# Fitting a minibinder to a DUF3558 protein

A tyrosine, offering both an aromatic ring and a hydrogen-bonding hydroxyl, sits on a strand of our target, a DUF3558 domain-containing protein from Mycobacteriaceae. The site around it is built mostly of strands, and the binder is a 66-residue miniprotein.

Target sequence: MEDQFADRVYREEHMYRRLGILIVLVLVSAGCSRDASPPAAQSTASAPEASSSVAVGNPASENADIPDPCTLLSDTEVTGLTGRDIVQIDKDGGDTTASTRYCQWQQSGGQLAVFVTRTSPADFAITQAGTPSIPEIGDGAYWRDGHLFALVRRVQLDVYASGGDEQQNQAEAEQVAQALLPKVRGLS

Starting binder sequence: MKELFASIDNPLADDPLYDYIIVFVLENGIAIGMYRVELPREKNEGKSDEEIKEIAKKEVLKYLSQ

Modelled complex:
Amino acid sequence: MEDQFADRVYREEHMYRRLGILIVLVLVSAGCSRDASPPAAQSTASAPEASSSVAVGNPASENADIPDPCTLLSDTEVTGLTGRDIVQIDKDGGDTTASTRYCQWQQSGGQLAVFVTRTSPADFAITQAGTPSIPEIGDGAYWRDGHLFALVRRVQLDVYASGGDEQQNQAEAEQVAQALLPKVRGLS
Amino acid sequence: MKELFASIDNPLADDPLYDYIIVFVLENGIAIGMYRVELPREKNEGKSDEEIKEIAKKEVLKYLSQ
Repeated sequence: MEDQFADRVYREEHMYRRLGILIVLVLVSAGCSRDASPPAAQSTASAPEASSSVAVGNPASENADIPDPCTLLSDTEVTGLTGRDIVQIDKDGGDTTASTRYCQWQQSGGQLAVFVTRTSPADFAITQAGTPSIPEIGDGAYWRDGHLFALVRRVQLDVYASGGDEQQNQAEAEQVAQALLPKVRGLS
Repeated sequence: MKELFASIDNPLADDPLYDYIIVFVLENGIAIGMYRVELPREKNEGKSDEEIKEIAKKEVLKYLSQ
């Protein structure tokens, strides 16, 4: 016998407005202009071994790579990129060992949330499958279900923005992702 | 391995009857879904934001196990 604390749980899906307008995303599938050449697995990158970090013996390496995403954008950057004042900043428990870290800026009239996750190009491609690419952001990006996902080497950015209509939210998320690119490129 | 992250849905935070929580679900670092949870305030009165987020994560896990 379980306590019920929730009246409703459902997967975020495309929610049609009461106007009944089906948003036909005219997906210009122009993203496949050329087959990716085979992975350039090749180059005898004779990197000898990843040099064991001489500064610190066996650090908790993977945990140390993702900074608190709340520090990646200043308050001024957030308000400038979104046009909304910050009311409160929330983050998860601050676990530096987590493979995903996140920050939420609660705002007057909306919100911005950023997730930074370790990934790989192969895993990113699996998640993107079937969604048109936005190739000019990072190593590639896509928009799905209100989120902009962007790959930066071995890091995924996930930017959720709300407060406007879908086109405004996407444009805002893309601008935020662009601002984040230089701040996360050194992580991988 | 699933990782769940909850975020209060701020545009709806002033609703007097419900807390609305967005829960992101990742599997091995790959985003596999986003869920919404409607938690009635009268059943969850007195809980902190962190407690509300944890309840929402558990509700999503129950939903996924169906």

All structures and outcomes here are computed predictions, and none has been measured. Each candidate makes one replacement in the best design so far, which we call the reference.

## 1. Y18Q

Binder Tyr18 lies in a loop. The starting design cannot be placed reliably on the target, so this residue has no contacts to describe. Predicted affinity after Y18Q stands above that of the reference.

Gln18 forms a hydrogen bond to target Asp7. A flexible amide is a reasonable partner for a carboxylate, although without a starting pose we cannot tell whether this bond explains the gain. Y18Q is carried forward.

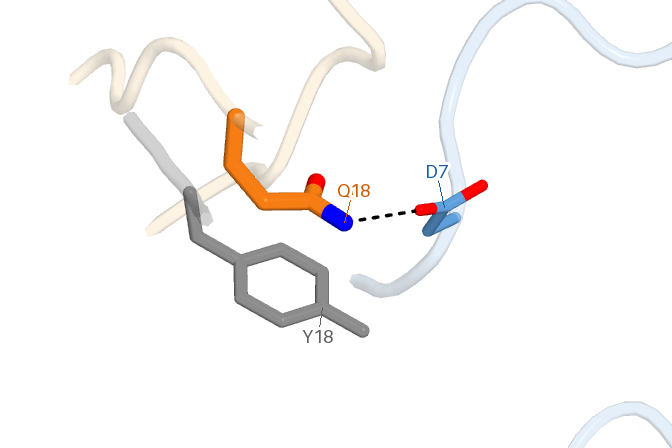
Y18Q beside target Asp7, with the old side chain in gray, the new one in orange and target residues in blue. Each close-up shows one of several predicted models, with close polar atoms joined by dashes; some don't hold up in repeat predictions, and the text doesn't count them.

## 2. Y63W

Tyr63, in the binder's helix, rests against target Val9. The Y63W change is predicted to hurt binding severely.

The binder no longer has a dependable position on the target. The larger indole may not fit where the tyrosine ring does, but there are no trustworthy contacts to confirm this. Tyr63 stays.

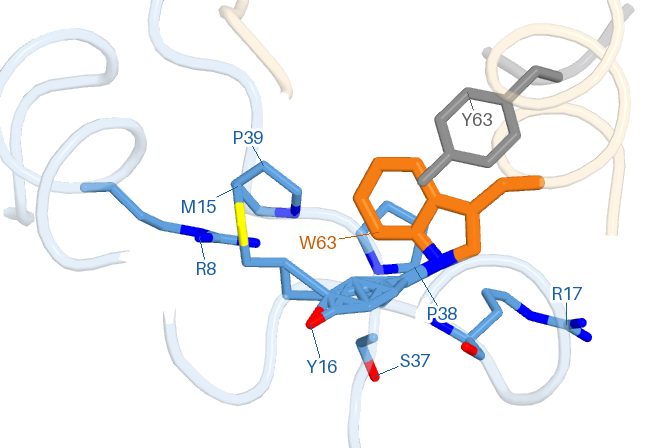
Y63W, shown with target Arg8, Met15, Tyr16, Arg17 and Ser37 to Pro39.

## 3. I8N

Ile8, on the binder's first strand, makes backbone hydrogen bonds to target Gln88 and Gln106. Carrying I8N, the binder is greatly impaired in predicted binding relative to the reference.

No reliable complex emerges. Asparagine has the same backbone groups, but it favors strands less than the branched, hydrophobic isoleucine does, so it may unsettle the segment that presents them. The reference keeps Ile8.

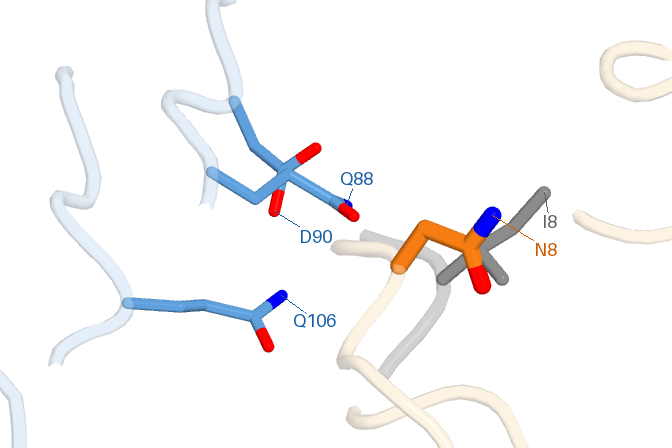
I8N laid onto the reference pose, with target Gln88, Asp90 and Gln106.

## 4. F24W

Phe24, on the binder's second strand, lies against target Ala113, Phe115 and Tyr160. It seems that F24W, placed in the reference, is highly favorable to modelled binding.

Trp24 keeps those partners, reaches target Tyr102 and His147, and hydrogen-bonds to Tyr102. The indole probably suits this aromatic patch because it combines a broad face with an NH donor, which phenylalanine lacks.

Elsewhere, hydrogen bonds appear from the binder's Ala6 backbone to target Asp92, from binder Ser7 to target Tyr102, and from binder Lys53 to the backbone of target Lys91. Binder Ala31 leaves target His147, and binder Lys62 loses a salt bridge with target Glu2. F24W joins Y18Q in the reference.

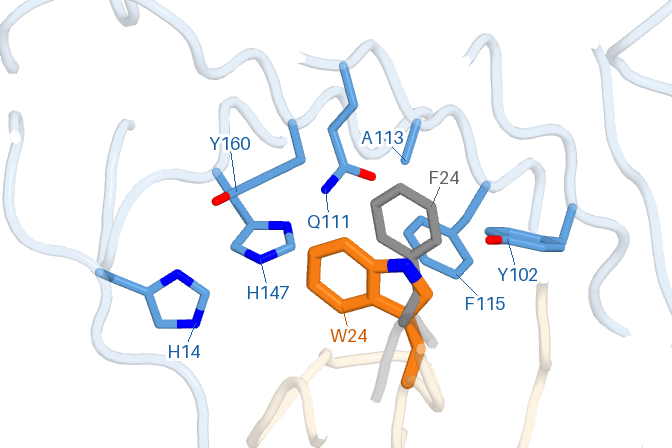
F24W among target Tyr102, Ala113, Phe115, His147 and Tyr160.

## 5. W24H

Binder Trp24 now spans target Tyr102, Ala113, Phe115, His147 and Tyr160, and histidine offers a smaller ring that can also hydrogen-bond. Judged against the reference, W24H confers sharply diminished predicted binding.

His24 touches only Phe115 and Tyr160 of that patch, and the bond to Tyr102 is gone. Binder Ile8 and Ile30 also lose contacts with target Gln88 and Phe149, respectively. A ring nitrogen is apparently not enough without the reach and hydrophobic area of the indole. Trp24 is retained.

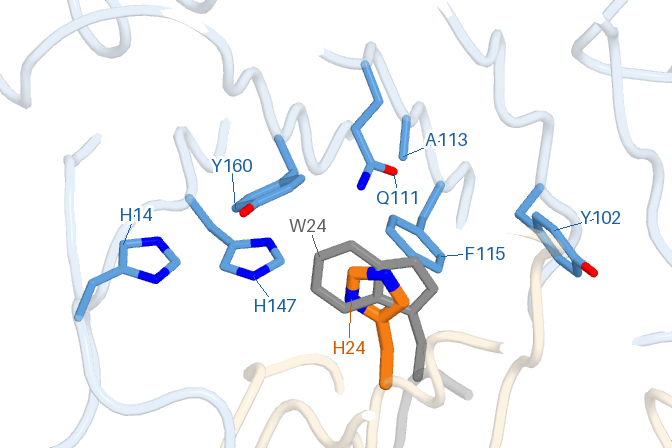
W24H with target Tyr102, Ala113, Phe115, His147 and Tyr160.

## 6. L26V

Further along the second strand, binder Leu26 leans on target Phe115. In comparison to the reference, the binder carrying L26V shows a loss of predicted affinity.

Val26 still meets Phe115, but the surrounding contacts shift. Binder Phe5 leaves target Phe115 and gains Asp92 and Gly93, while binder Ser7 loses its hydrogen bonds to target Tyr102 and Gln104. The shorter side chain may seat the binder differently, at a cost that a new bond from binder Trp24 to target Gln104 does not repay. Leu26 stays.

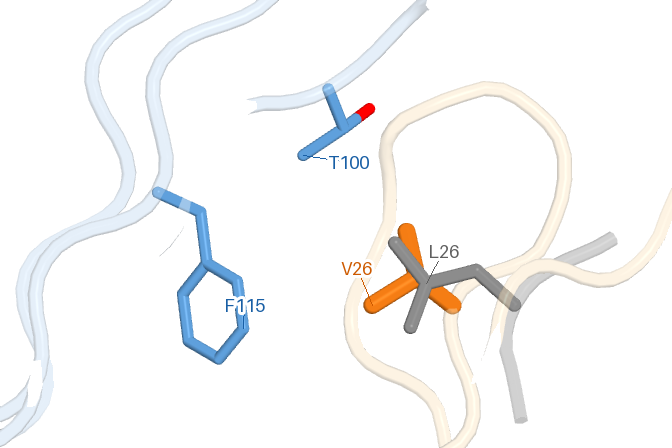
L26V next to target Thr100 and Phe115.

## 7. M34T

Met34, on the binder's third strand, touches target Glu12 and pairs with it backbone to backbone. Computed affinity after M34T stands about level with that of the reference.

Thr34 preserves both interactions. The pairing uses main-chain atoms and threonine is comfortable in strands, which probably explains the tolerance. Elsewhere, binder Asn44 and Lys47 reach the target's own Phe5, while binder Glu54 approaches the like charge of target Asp92. The replacement is not carried forward.

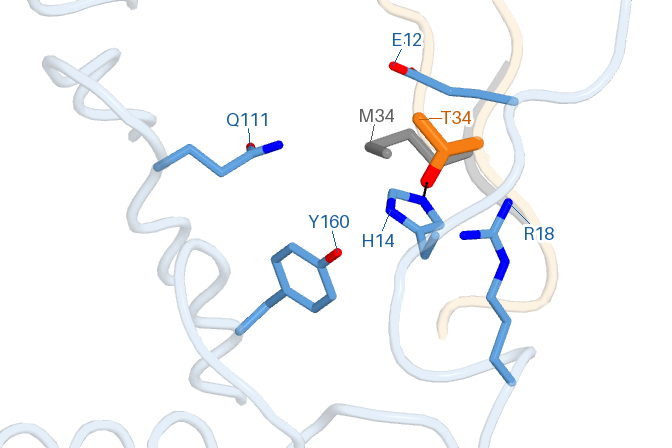
M34T with target Glu12, His14, Arg18, Gln111 and Tyr160.

## 8. F5L

The binder's Phe5, on its first strand, nestles against target Thr100, Tyr102 and Phe115. The F5L change is expected to hurt binding badly.

Of these partners, Leu5 keeps only Tyr102. Some contacts form elsewhere, but binder Lys53 loses its bond to target Lys91, and binder Lys57 its salt bridge with target Asp92. Hydrophobic character alone seems insufficient, and the particular shape of the phenyl ring probably matters. Phe5 remains in the binder.

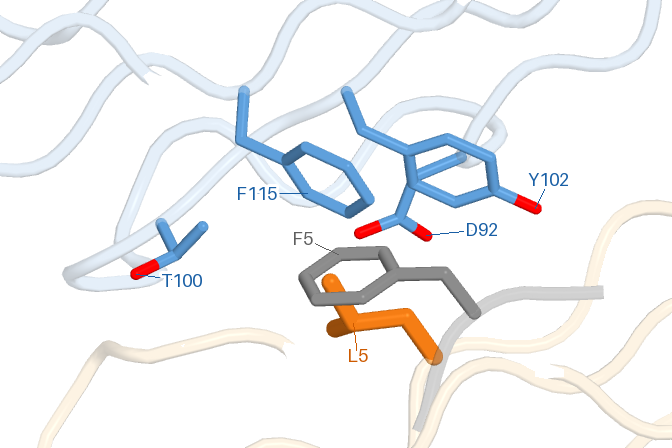
F5L facing target Asp92, Thr100, Tyr102 and Phe115.

## 9. G33P

Gly33, on the binder's third strand, only grazes target Arg11. Carrying G33P, the binder is heavily impaired in modelled binding relative to the reference.

This candidate finds no convincing placement. Proline has no backbone NH and restricts the chain's geometry, so it plausibly distorts the strand just beside the pairing of binder Met34 with target Glu12. A residue can thus matter even when it makes little contact. Gly33 is kept.

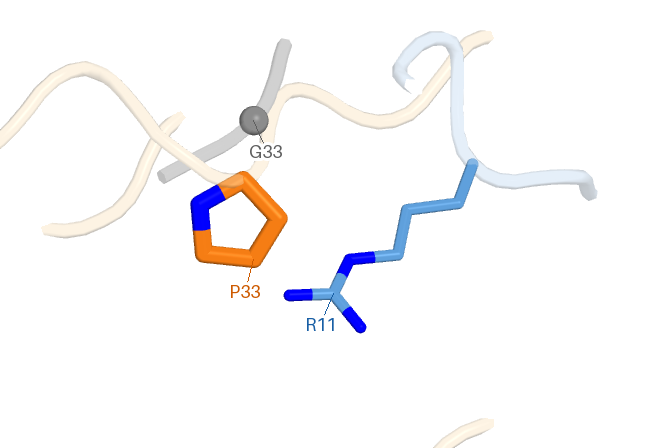
G33P, shown with target Arg11.

## 10. F5Y

This replacement adds a hydroxyl to binder Phe5, whose ring contacts target Thr100, Tyr102 and Phe115. Placed in the reference, F5Y seems strongly unfavorable to predicted binding.

Tyr5 lies against target Asp92, Thr100 and Tyr102 and hydrogen-bonds to the Thr100 backbone, but it misses Phe115. Although other hydrogen bonds appear, those that binder Ala6, Ser7 and Lys53 gained with F24W are lost. Accommodating the hydroxyl may pull the ring out of place. Notice that leucine and tyrosine both give up target Phe115, and neither is adopted.

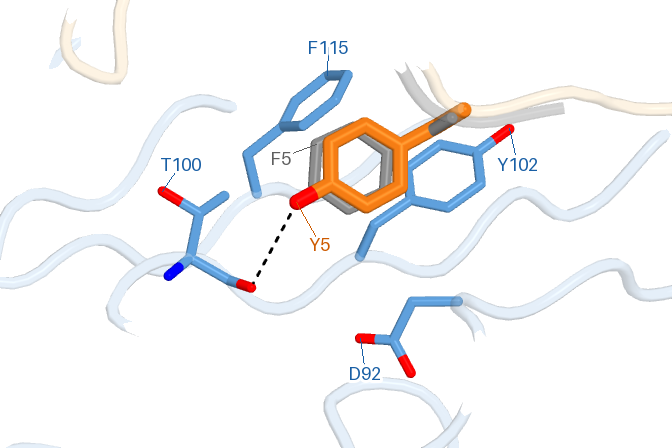
F5Y facing target Asp92, Thr100, Tyr102 and Phe115.

## 11. S7D

Ser7, on the binder's first strand, sits against target Asp90 and hydrogen-bonds to target Tyr102 and Gln104. Judged against the reference, S7D confers much weaker computed binding.

The arrangement of the complex becomes uncertain, so we must reason from the reference. Aspartate would bring a negative charge beside target Asp90 and remove a small hydroxyl that can both donate and accept hydrogen bonds. Either could account for the loss. Ser7 stays.

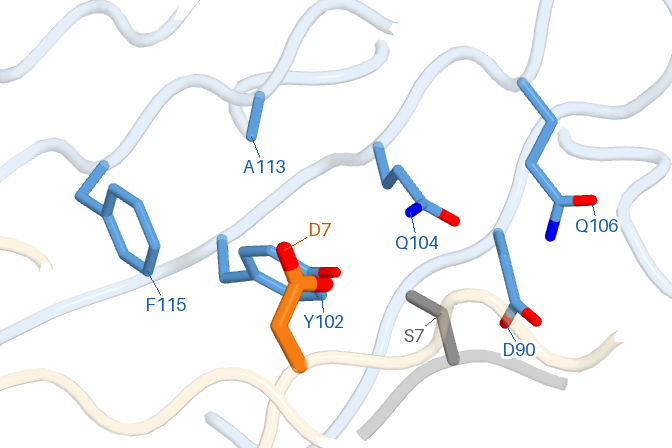
S7D laid onto the reference pose, with target Asp90, Tyr102, Gln104 and Gln106.

## 12. D9N

On the same strand, binder Asp9 makes only glancing contact with target Gln106. In comparison to the reference, the binder carrying D9N shows a gain in predicted affinity.

Asn9 settles against Gln106 and hydrogen-bonds to target Gln104. The amide keeps aspartate's size, drops its charge and adds a donor, which likely suits these glutamines. Binder Phe5 also gains contact with target Asp92 and Gly93, and binder Ser7 packs against target Tyr102.

In exchange, binder Glu3, Ile8 and Gln18 lose hydrogen bonds to target Thr100, Gln106 and Asp7, respectively. D9N enters the reference alongside Y18Q and F24W.

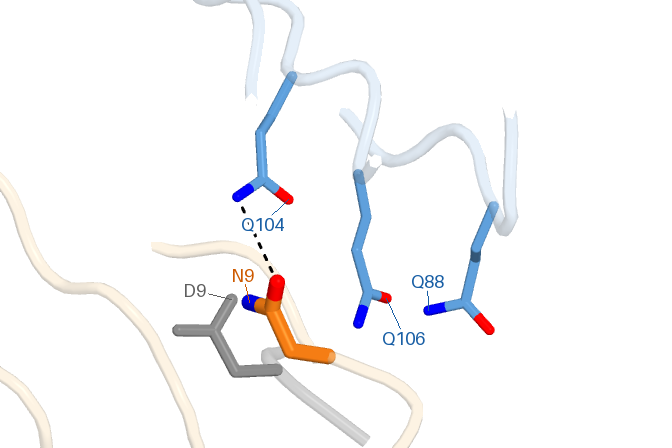
D9N near target Gln88, Gln104 and Gln106.

## 13. I30L

Ile30, on the binder's third strand, touches target Thr127 and Phe149. Expected affinity after I30L is roughly level with that of the reference.

Leu30 keeps Phe149 and loses Thr127. Either isomer apparently supplies enough hydrophobic surface for the aromatic ring, and the threonine contact seems to add little. The reference is unchanged.

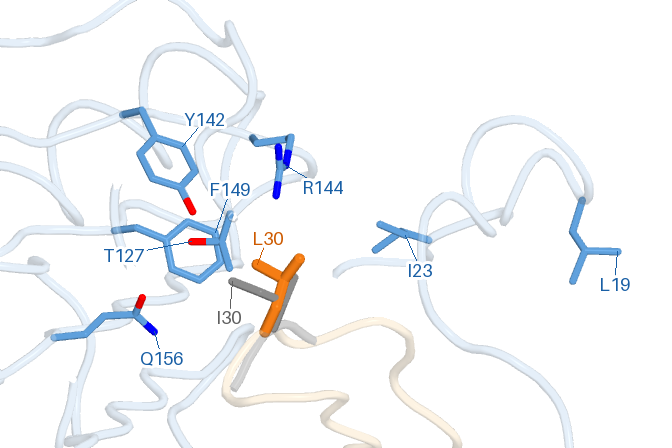
I30L with target Thr127, Tyr142, Phe149 and Gln156.

## 14. L39I

Leu39, in a binder loop, rests on target Ala6. The L39I change is predicted to be about neutral for binding.

Ile39 contacts both Phe5 and Ala6 of the target, and the hydrogen bonds lost with D9N return. However, binder Phe5, Ser7 and Met34 lose packing with target Asp92, Tyr102 and Tyr160, respectively. The gains and losses may simply cancel. Leu39 stays.

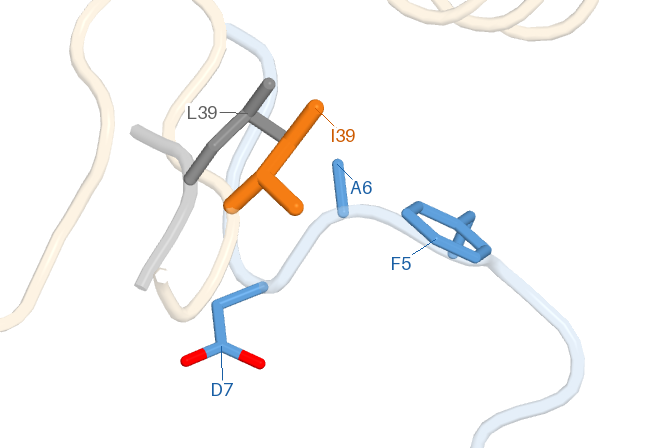
L39I beside target Phe5, Ala6 and Asp7.

## 15. G33A

In the current reference, binder Gly33 has no persistent contact with the target. Carrying G33A, the binder is essentially unchanged in predicted binding.

Ala33 finds no steady partner either. Since a methyl group is tolerated, the result with proline more likely reflects its backbone constraints than a strict need for glycine. The replacement is not kept.

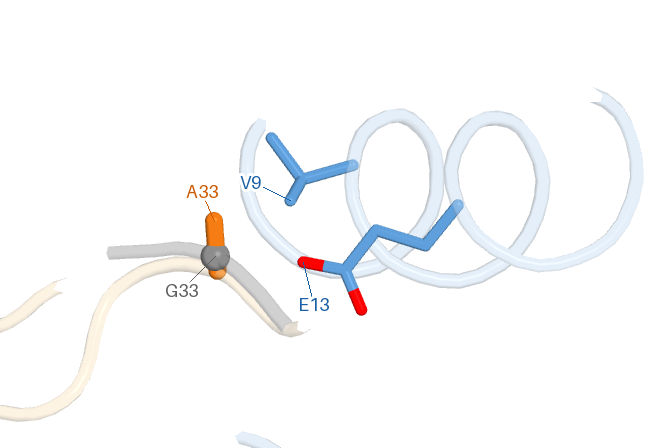
G33A with the reference binder laid onto the new pose, showing target Val9 and Glu13.

## The resulting design

The best design is candidate 12, which carries Y18Q, F24W and D9N. Its predicted binding is far better than that of the starting design, and its interface is modelled with confidence.

Final binder sequence: MKELFASINNPLADDPLQDYIIVWVLENGIAIGMYRVELPREKNEGKSDEEIKEIAKKEVLKYLSQ

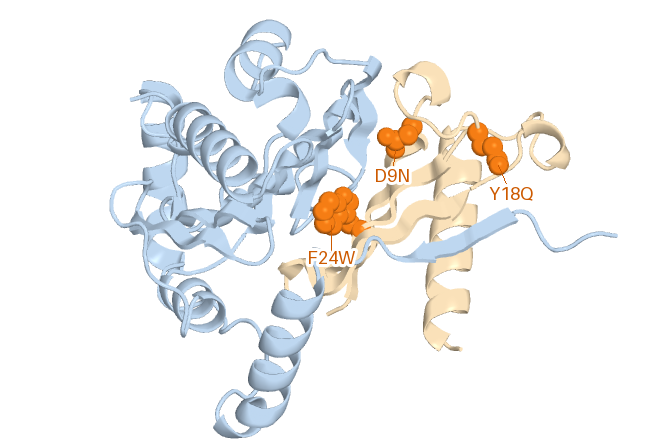
The whole final complex, with the target in pale blue, the binder in pale orange and side chains that differ from the start as orange spheres.

## What this target wants

The predictions favor a binder that covers the target's aromatic patch around Tyr102, Phe115 and Tyr160 with well-matched side chains. Of those tried, the best are tryptophan at binder position 24, phenylalanine at 5 and leucine at 26. Smaller residues fare worse at each, as does an added hydroxyl at 5.

Beside that patch, target Asp90, Gln104 and Gln106 are best met by small, neutral polar groups, namely serine at binder position 7 and asparagine at 9. Aspartate is less favorable at both.

Backbone hydrogen bonds from the binder's first and third strands carry much of the remaining interface. Here the predictions favor isoleucine over asparagine at position 8 and argue against proline at 33. Outside the strands, they prefer tyrosine to tryptophan at binder position 63 and glutamine to tyrosine at 18, though the final contacts do not explain the latter. Binder positions 30, 33, 34 and 39 accept modest replacements with little predicted gain or loss.